The target was the transcription termination/antitermination protein NusG from Eubacteriales.

Target sequence: MNWYAIFVETGFEDEVCLFINKRKIQIYNNIEYNLLVPKRRIYERKQGVRREVTKIMFPGYVLLETNNINEFYSRTRGGPHIIKFLKNNYNFLEVGVDEIKQILHMVDQEGFINISQALIMNDRIKIMEGPLLGQEGIIKKIDKRKGRAKVQFTINYNTLLIDLGIDIIQKIEASS

Starting minibinder: MENFTEEEKKIVKQAQKLKKQGFSEAQIVLKLEEINPEFFQKQPPLYIIFLFPRIFQYLDENS

A model of the two together, with the target as the first chain:
Amino acid sequence: MNWYAIFVETGFEDEVCLFINKRKIQIYNNIEYNLLVPKRRIYERKQGVRREVTKIMFPGYVLLETNNINEFYSRTRGGPHIIKFLKNNYNFLEVGVDEIKQILHMVDQEGFINISQALIMNDRIKIMEGPLLGQEGIIKKIDKRKGRAKVQFTINYNTLLIDLGIDIIQKIEASS
Amino acid sequence: MENFTEEEKKIVKQAQKLKKQGFSEAQIVLKLEEINPEFFQKQPPLYIIFLFPRIFQYLDENS
């Protein structure tokens, strides 16, 4: 099973997944596949009110895990809103194992990176629950007012900062 | 453009011209890959899928 990426019309990521799943292609030649559209649950401020919203992590893209990319492509190409599969020359491009693991470690079974619950202890953040649990080292900046953390992802020797949601539920100062 | 490399800035300028011509985001992606085949053919998939949303957000904010 390897991971690939499908370029789709922006805004139709979930619709493409529904189309592919309705085709029941898994009954052909022992094709196994999983589709993933990673989404972030984050806070947004609107007129001074903080609200939870969901944003697609990679607009225009569906991540695909399959044991048979050639047969999967053959049976899904030309579907509505599917533009192309990412490939070079004649080879479909595999998503790097270490890169996809960063995403998979954080998503739930439905593909959401949920808001993490955090405490502040002696001016340090401690994640108590959620996708950032045990991952404090990749948290590069905290915006307490907005309820957002800038989290480091490493892709092709580059680091990218992506906003993920945090909820700071308590501030604790140690007494001596 | 401060958040783009020099190679990426060239692509952003091309994307801006294509947007002014009325092409859709999907058409712009395909045309940029045609114009810059050596740049894109060596990129890992996650780099590509992070790059294009950053370009289009920039164009929307600076149109």

Every structure and binding outcome described here was computed, not measured.

## Mutant 1: positions 25, 43 and 44

The mutant combining Glu25→Lys, Gln43→Lys and Pro44→Ala was predicted to be affinity-neutral. Neither lysine kept its predecessor's faint contact, with target Thr10 and Asn156 respectively. Binder Pro44 had rested against target Asn156, whereas alanine only grazed Asn156 and Glu99. These contacts appeared to matter little, and the starting design was retained.

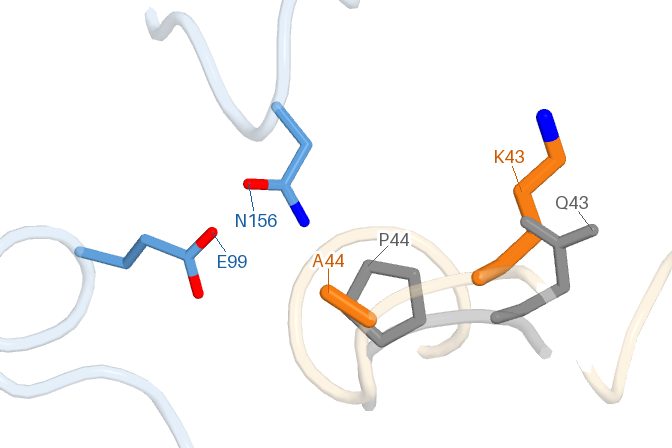
Pro44→Ala and Gln43→Lys, with old side chains in gray, new ones in orange, and target Glu99 and Asn156 in blue. Dashes in these pictures mark polar contacts in a single prediction; the text follows the consensus of the predictions, so the two can differ.

## Mutant 2: position 30

The Leu30→Val mutant was predicted to bind less tightly than the starting design. Leucine had packed against target Ile83 and Lys84, but valine merely brushed Thr10. The shorter, β-branched side chain probably could not reach the same surface, and leucine stayed.

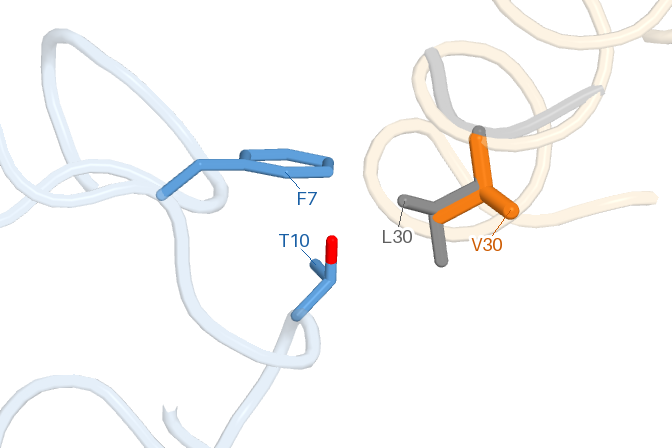
Leu30→Val with target Phe7 and Thr10, the old binder superimposed on the new pose.

## Mutant 3: position 45

With Pro45→Ala, predicted binding improved. Both residues, at the start of the binder's fourth helix, lay against target Leu93 and Val95, so the contacts alone did not explain the gain. Alanine is smaller and has the backbone NH that proline lacks, which may have suited a close approach to the target. This mutant became the best design so far.

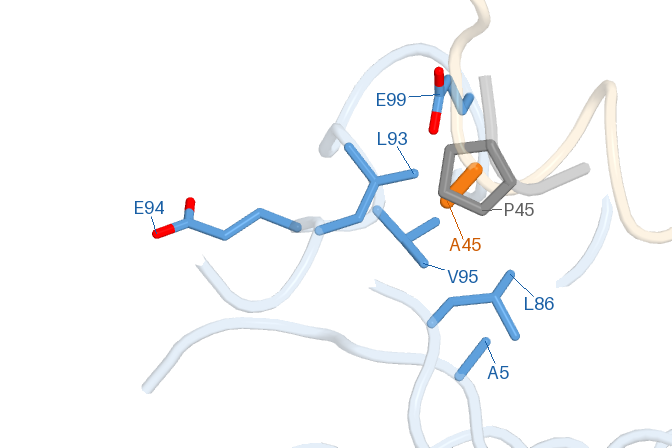
Pro45→Ala with target Leu86, Leu93, Glu94, Val95 and Glu99.

## Mutant 4: positions 25, 33 and 50

This mutant carried Glu25→Gln, Glu33→Arg and Phe50→Tyr. Relative to the best design so far, its computed affinity was lowered. Binder residue 25 still grazed target Thr10, but residue 33 exchanged a salt bridge with target Lys84 for a hydrogen bond to the Lys87 backbone. The tyrosine kept target Phe58, Leu160 and Ile162 and bonded to the Leu161 backbone, but lost Met57 and Ile155. Binder Pro44 gained target Ile155, while binder Leu30 and Arg54 lost their packing with Lys84 and Leu160, respectively. The new contacts apparently did not repay the losses, and the mutant was discarded.

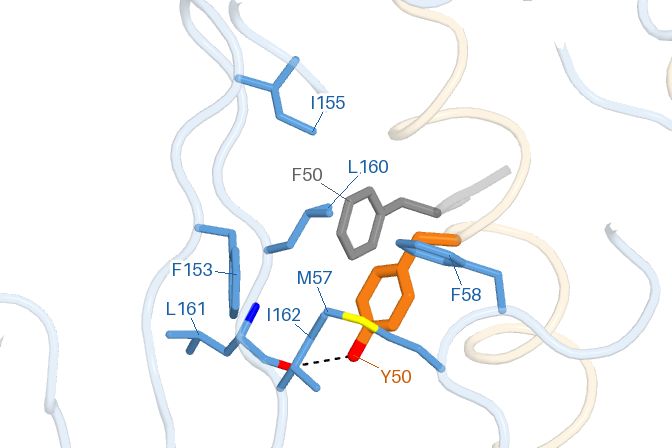
Phe50→Tyr with target Met57, Phe58, Ile155, Leu160, Leu161 and Ile162.

## Mutant 5: position 49

For Ile49→His, predicted binding was sharply down. The isoleucine, in the fourth helix, had nestled against target Phe58 and Tyr61; with histidine, the binder could not be placed reliably. A polar ring was probably a poor match for this aromatic surface, and isoleucine was kept.

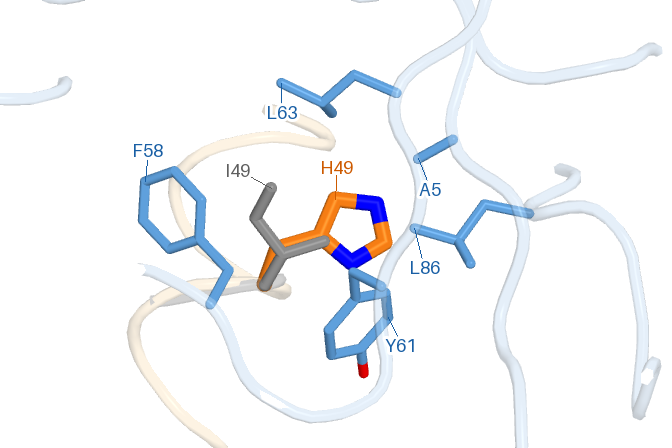
Ile49→His, superimposed on the earlier design's pose, with target Phe58, Tyr61, Leu63 and Leu86.

## Mutant 6: positions 29, 30 and 46

The combination of Val29→Tyr, Leu30→Phe and Leu46→Ile was predicted to be affinity-reducing. The new aromatic residues preserved the second helix's contacts with target Phe7, Ile83 and Lys84. Binder Leu46, however, had touched target Phe58, Val95, Glu99, Ile103 and Ile155, and isoleucine kept only Glu99 and Ile155. Other contacts both formed and broke. Branching nearer the backbone at position 46 was a plausible cause, though not an isolated one. None of the replacements was kept.

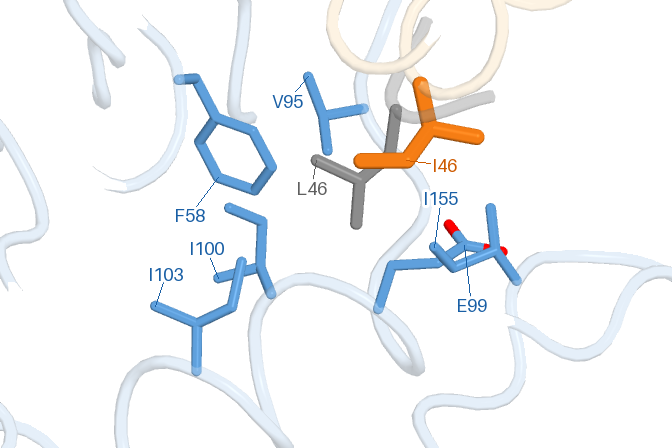
Leu46→Ile with target Phe58, Val95, Glu99, Ile103 and Ile155.

## Mutant 7: position 33

The Glu33→Tyr mutant was computed to bind less tightly than the best design so far. Tyrosine leaned on target Leu86 but gave up the salt bridge to Lys84. The charge pair seemed more valuable than the added nonpolar contact, and glutamate remained.

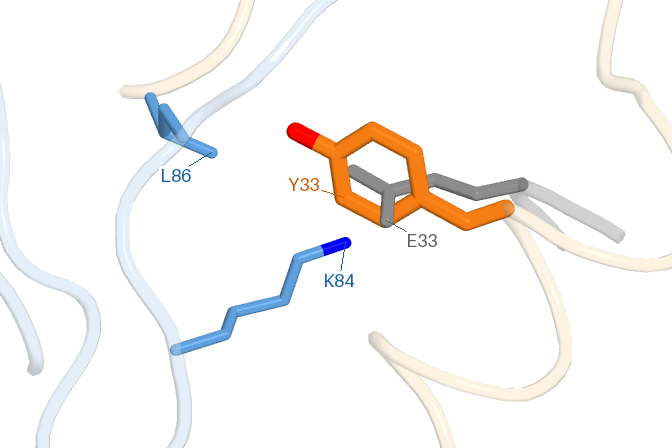
Glu33→Tyr with target Lys84 and Leu86.

## Mutant 8: position 45

With Ala45→His, predicted binding weakened greatly. Alanine had fitted against target Leu93 and Val95, whereas the mutant gave no dependable model of the complex. Taken with alanine's advantage over proline, this suggested a site with little spare room. Alanine was retained.

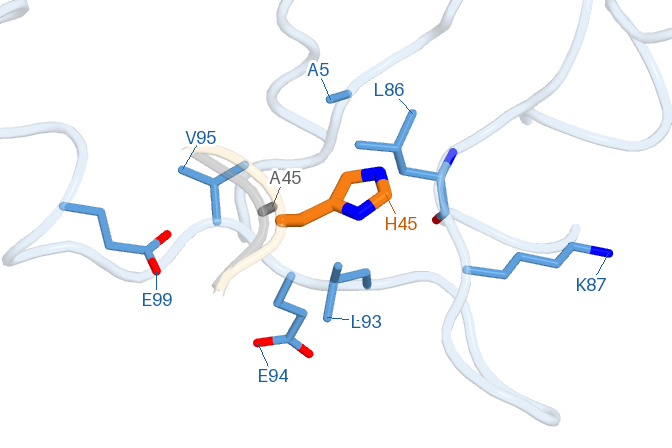
Ala45→His, superimposed on the earlier design's pose, with target Leu86, Leu93, Glu94 and Val95.

## Mutant 9: position 48

The replacement here was Ile48→Phe. Predicted affinity fell below that of the best design so far. Isoleucine had lightly touched target Tyr61, Leu86 and Leu93, and the larger ring grazed only Tyr61. Elsewhere, binder Glu25 gained a hydrogen bond to target Thr10, and binder Ala26 met target Ile83. These contacts did not clearly explain the decline, and the replacement was dropped.

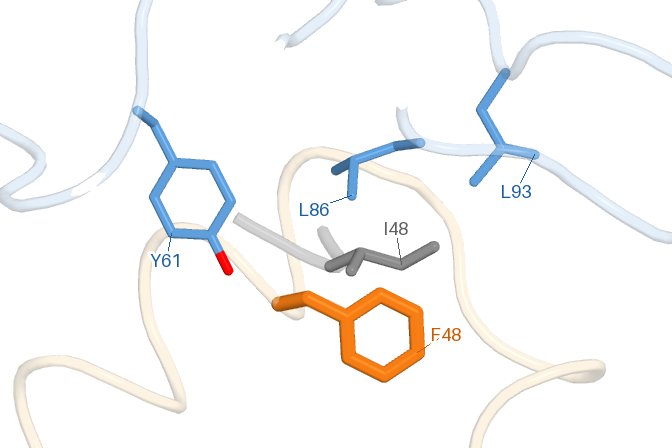
Ile48→Phe with target Tyr61, Leu86 and Leu93.

## Mutant 10: position 47

For Tyr47→Gln, computed binding was down. Tyrosine had only skimmed target Ile155 and Asn158, while glutamine lay against Asn158 and hydrogen-bonded to it. The contacts thus did not account for the loss, although a hydrogen bond that replaces bonds to water often yields little. Tyrosine stayed.

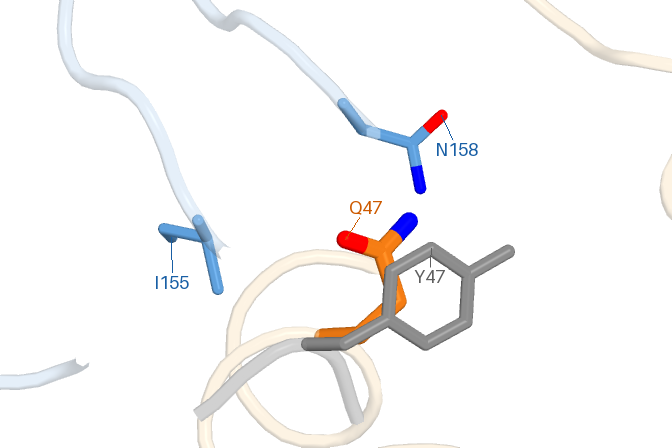
Tyr47→Gln with target Ile155 and Asn158.

## Mutant 11: position 53

The Pro53→Tyr mutant was predicted to be affinity-enhancing. Proline had contacted target Pro59, whereas tyrosine reached Leu160. The gain came although binder Ala45, Leu46 and Phe50 lost their packing with target Val95, Ile103 and Ile162, respectively. The ring may have covered hydrophobic surface more effectively, and removing a proline from within the fourth helix may have steadied it. This became the best design so far.

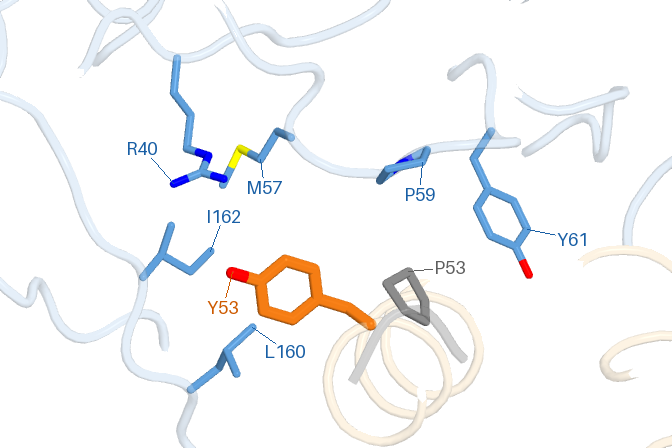
Pro53→Tyr with target Met57, Pro59, Tyr61, Leu160 and Ile162.

## Mutant 12: positions 43, 48 and 50

The mutant bearing Gln43→Ser, Ile48→Phe and Phe50→Met was predicted to bind far less tightly than the best design so far. Serine grazed target Leu93 as glutamine had, and the new phenylalanine pressed more firmly on Leu93. Methionine kept target Phe58, Ile155 and Leu160 and added Phe153, while binder Ala45 gained target Leu86. These added contacts left the result unexplained. Ile48→Phe had already been unfavorable alone, and trading a rigid ring for a flexible chain at position 50 may have cost more. The mutant was set aside.

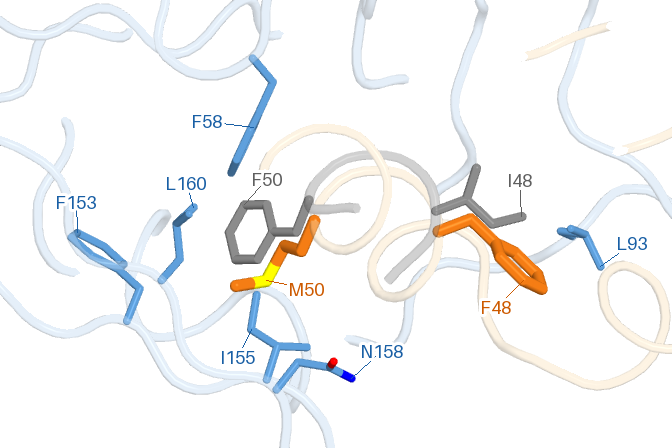
Phe50→Met and Ile48→Phe with target Phe58, Leu93, Phe153, Ile155 and Leu160.

## Mutant 13: positions 33, 41 and 49

With Glu33→Asp, Gln41→Leu and Ile49→Phe, predicted binding weakened severely, and no trustworthy pose emerged. Previously, binder Glu33 had paired with target Lys84, Gln41 had touched target Asn88 and hydrogen-bonded to Asn89, and Ile49 had met target Phe58, Tyr61 and Leu86. Aspartate's shorter reach, leucine's lack of polar groups or phenylalanine's bulk could each have contributed. All were discarded.

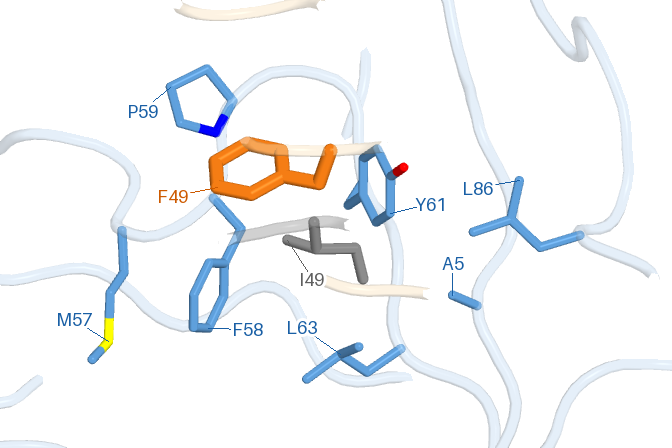
Ile49→Phe with target Phe58, Tyr61, Leu63 and Leu86.

## Mutant 14: positions 44, 54 and 60

This mutant combined Pro44→Ser, Arg54→Lys and Asp60→Glu. Its computed affinity was raised, making it the best design so far. In the loop before the fourth helix, proline had grazed target Asn156, whereas serine hydrogen-bonded to Glu99. Next to it, binder Ala45 gained a backbone-to-backbone hydrogen bond with target Glu94. Lysine settled against target Leu160, which arginine had only brushed, and neither residue at position 60 made a lasting contact. Firmer anchoring of the loop was a reasonable explanation, but no single replacement could be credited.

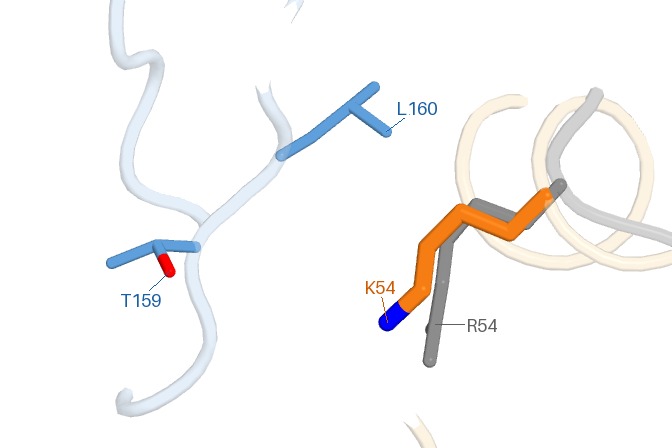
Arg54→Lys with target Thr159 and Leu160.

## Mutant 15: positions 41, 43 and 46

For Gln41→Asn, Gln43→Arg and Leu46→Asn together, predicted binding was down. Shortening binder residue 41 removed its hydrogen bonds with target Asn88 and Asn89, while residue 43 still grazed target Leu93. Binder Asn46 bonded to the backbone of target Gly96 but surrendered leucine's packing with Val95, Glu99, Ile103 and Ile155. The backbone bond to target Glu94 and packing with Phe153 also disappeared, although binder Ile49 gained target Leu86. Either asparagine could plausibly have done the damage, and the mutant was dropped.

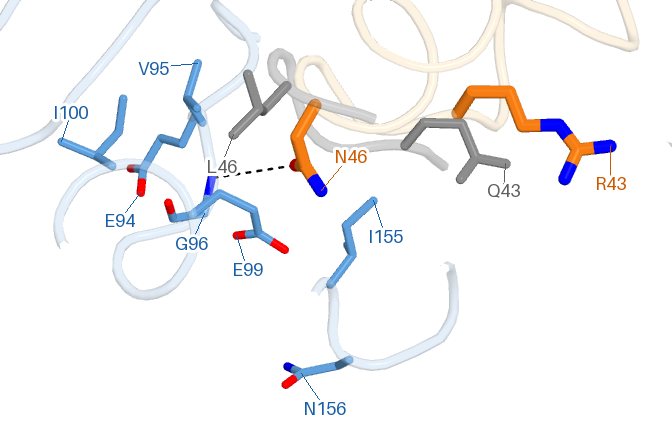
Leu46→Asn and Gln43→Arg with target Glu94, Val95, Gly96, Glu99 and Ile155.

## Mutant 16: position 8

The Glu8→Gln mutant was predicted to be affinity-neutral. Both side chains, in the binder's first helix, scarcely reached target Asn158, so the charge seemed unimportant. The best design so far was unchanged.

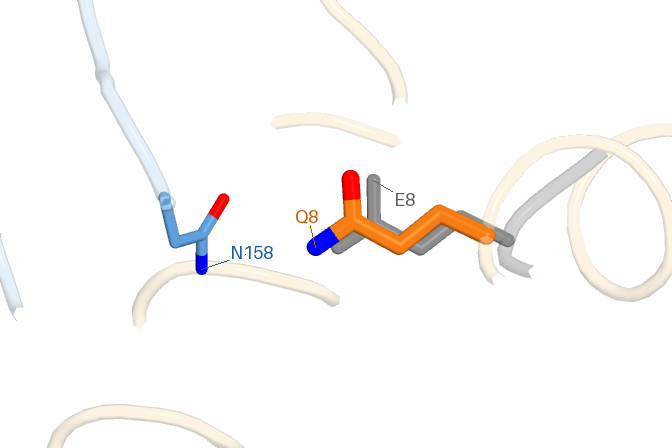
Glu8→Gln with target Asn158.

## Mutant 17: position 43

The Gln43→Arg mutant was computed to bind about as tightly as the best design so far, and was not carried forward. Arginine, like glutamine, made only glancing contact with target Leu93. This pointed to the replacements at binder positions 41 and 46, singly or together, as the source of the loss in mutant 15.

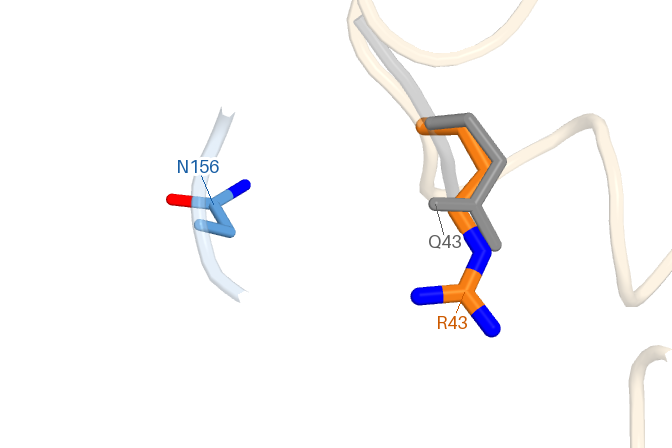
Gln43→Arg with target Asn156.

## Mutant 18: positions 46, 49 and 52

With Leu46→Glu, Ile49→Arg and Phe52→His, predicted binding weakened greatly. Glutamate kept target Ile155 and bonded to Asn156, but lost Val95 and Ile103 and brought a like charge close to Glu99. Arginine formed a salt bridge with target Glu99 and kept Tyr61, exchanging Phe58 for Leu63. Histidine hydrogen-bonded to target Tyr61, which phenylalanine had grazed. The contacts with target Glu94 and Phe153 were again lost. The new polar bonds probably could not offset placing charges on a largely hydrophobic surface, and the mutant was rejected.

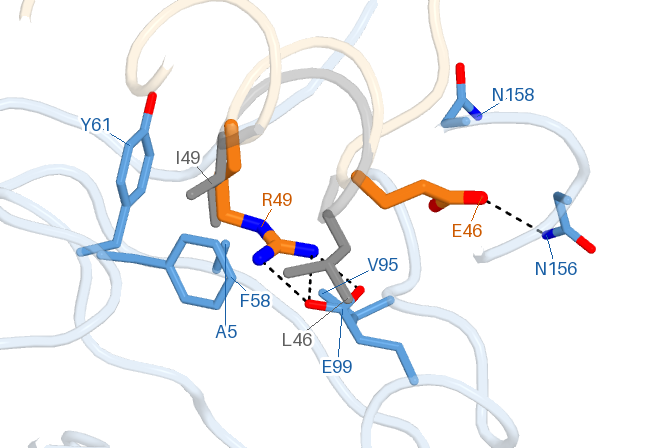
Leu46→Glu and Ile49→Arg with target Phe58, Tyr61, Val95, Glu99 and Asn156.

## The resulting design

The best design overall was mutant 14, which carried Pro44→Ser, Pro45→Ala, Pro53→Tyr, Arg54→Lys and Asp60→Glu. It was predicted to bind far better than the starting design, with a confidently modelled interface.

Final sequence: MENFTEEEKKIVKQAQKLKKQGFSEAQIVLKLEEINPEFFQKQSALYIIFLFYKIFQYLEENS

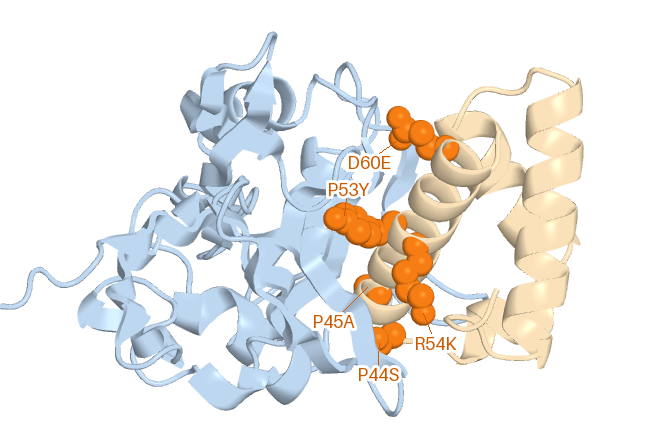
The final complex, with the target in pale blue, the binder in pale orange, and side chains that differ from the start as orange spheres.

The predictions favored a hydrophobic face on the binder's fourth helix: Leu46 against target Val95, Ile103 and Ile155; Ile49 against target Phe58 and Tyr61; and aromatic rings at positions 50 and 53 against target Phe58 and Leu160. Binder Tyr47 and Lys54 extended this face over target Ile155 and Leu160. Position 45 did best with a small residue, alanine, lying against target Leu93 and bonding to the Glu94 backbone.

On the second helix, the favored design placed nonpolar Ala26, Val29 and Leu30 against target Phe7, with Leu30 also reaching target Ile83 and Lys84. Its polar anchors were binder Glu33, Gln41 and Ser44, paired respectively with target Lys84, Asn88 and Asn89, and Glu99, though positions 41 and 44 were changed only in combinations. Binder positions 8 and 43 tolerated the single replacements tried.

The predictions disfavored histidine at binder positions 45 and 49, phenylalanine at 48, glutamine at 47, valine at 30 and loss of the glutamate at 33. Every combination that replaced Leu46 or Phe50 also fared worse. In general, they favored preserving close hydrophobic fit and adding hydrogen bonds around it, over giving up that fit for new polar contacts.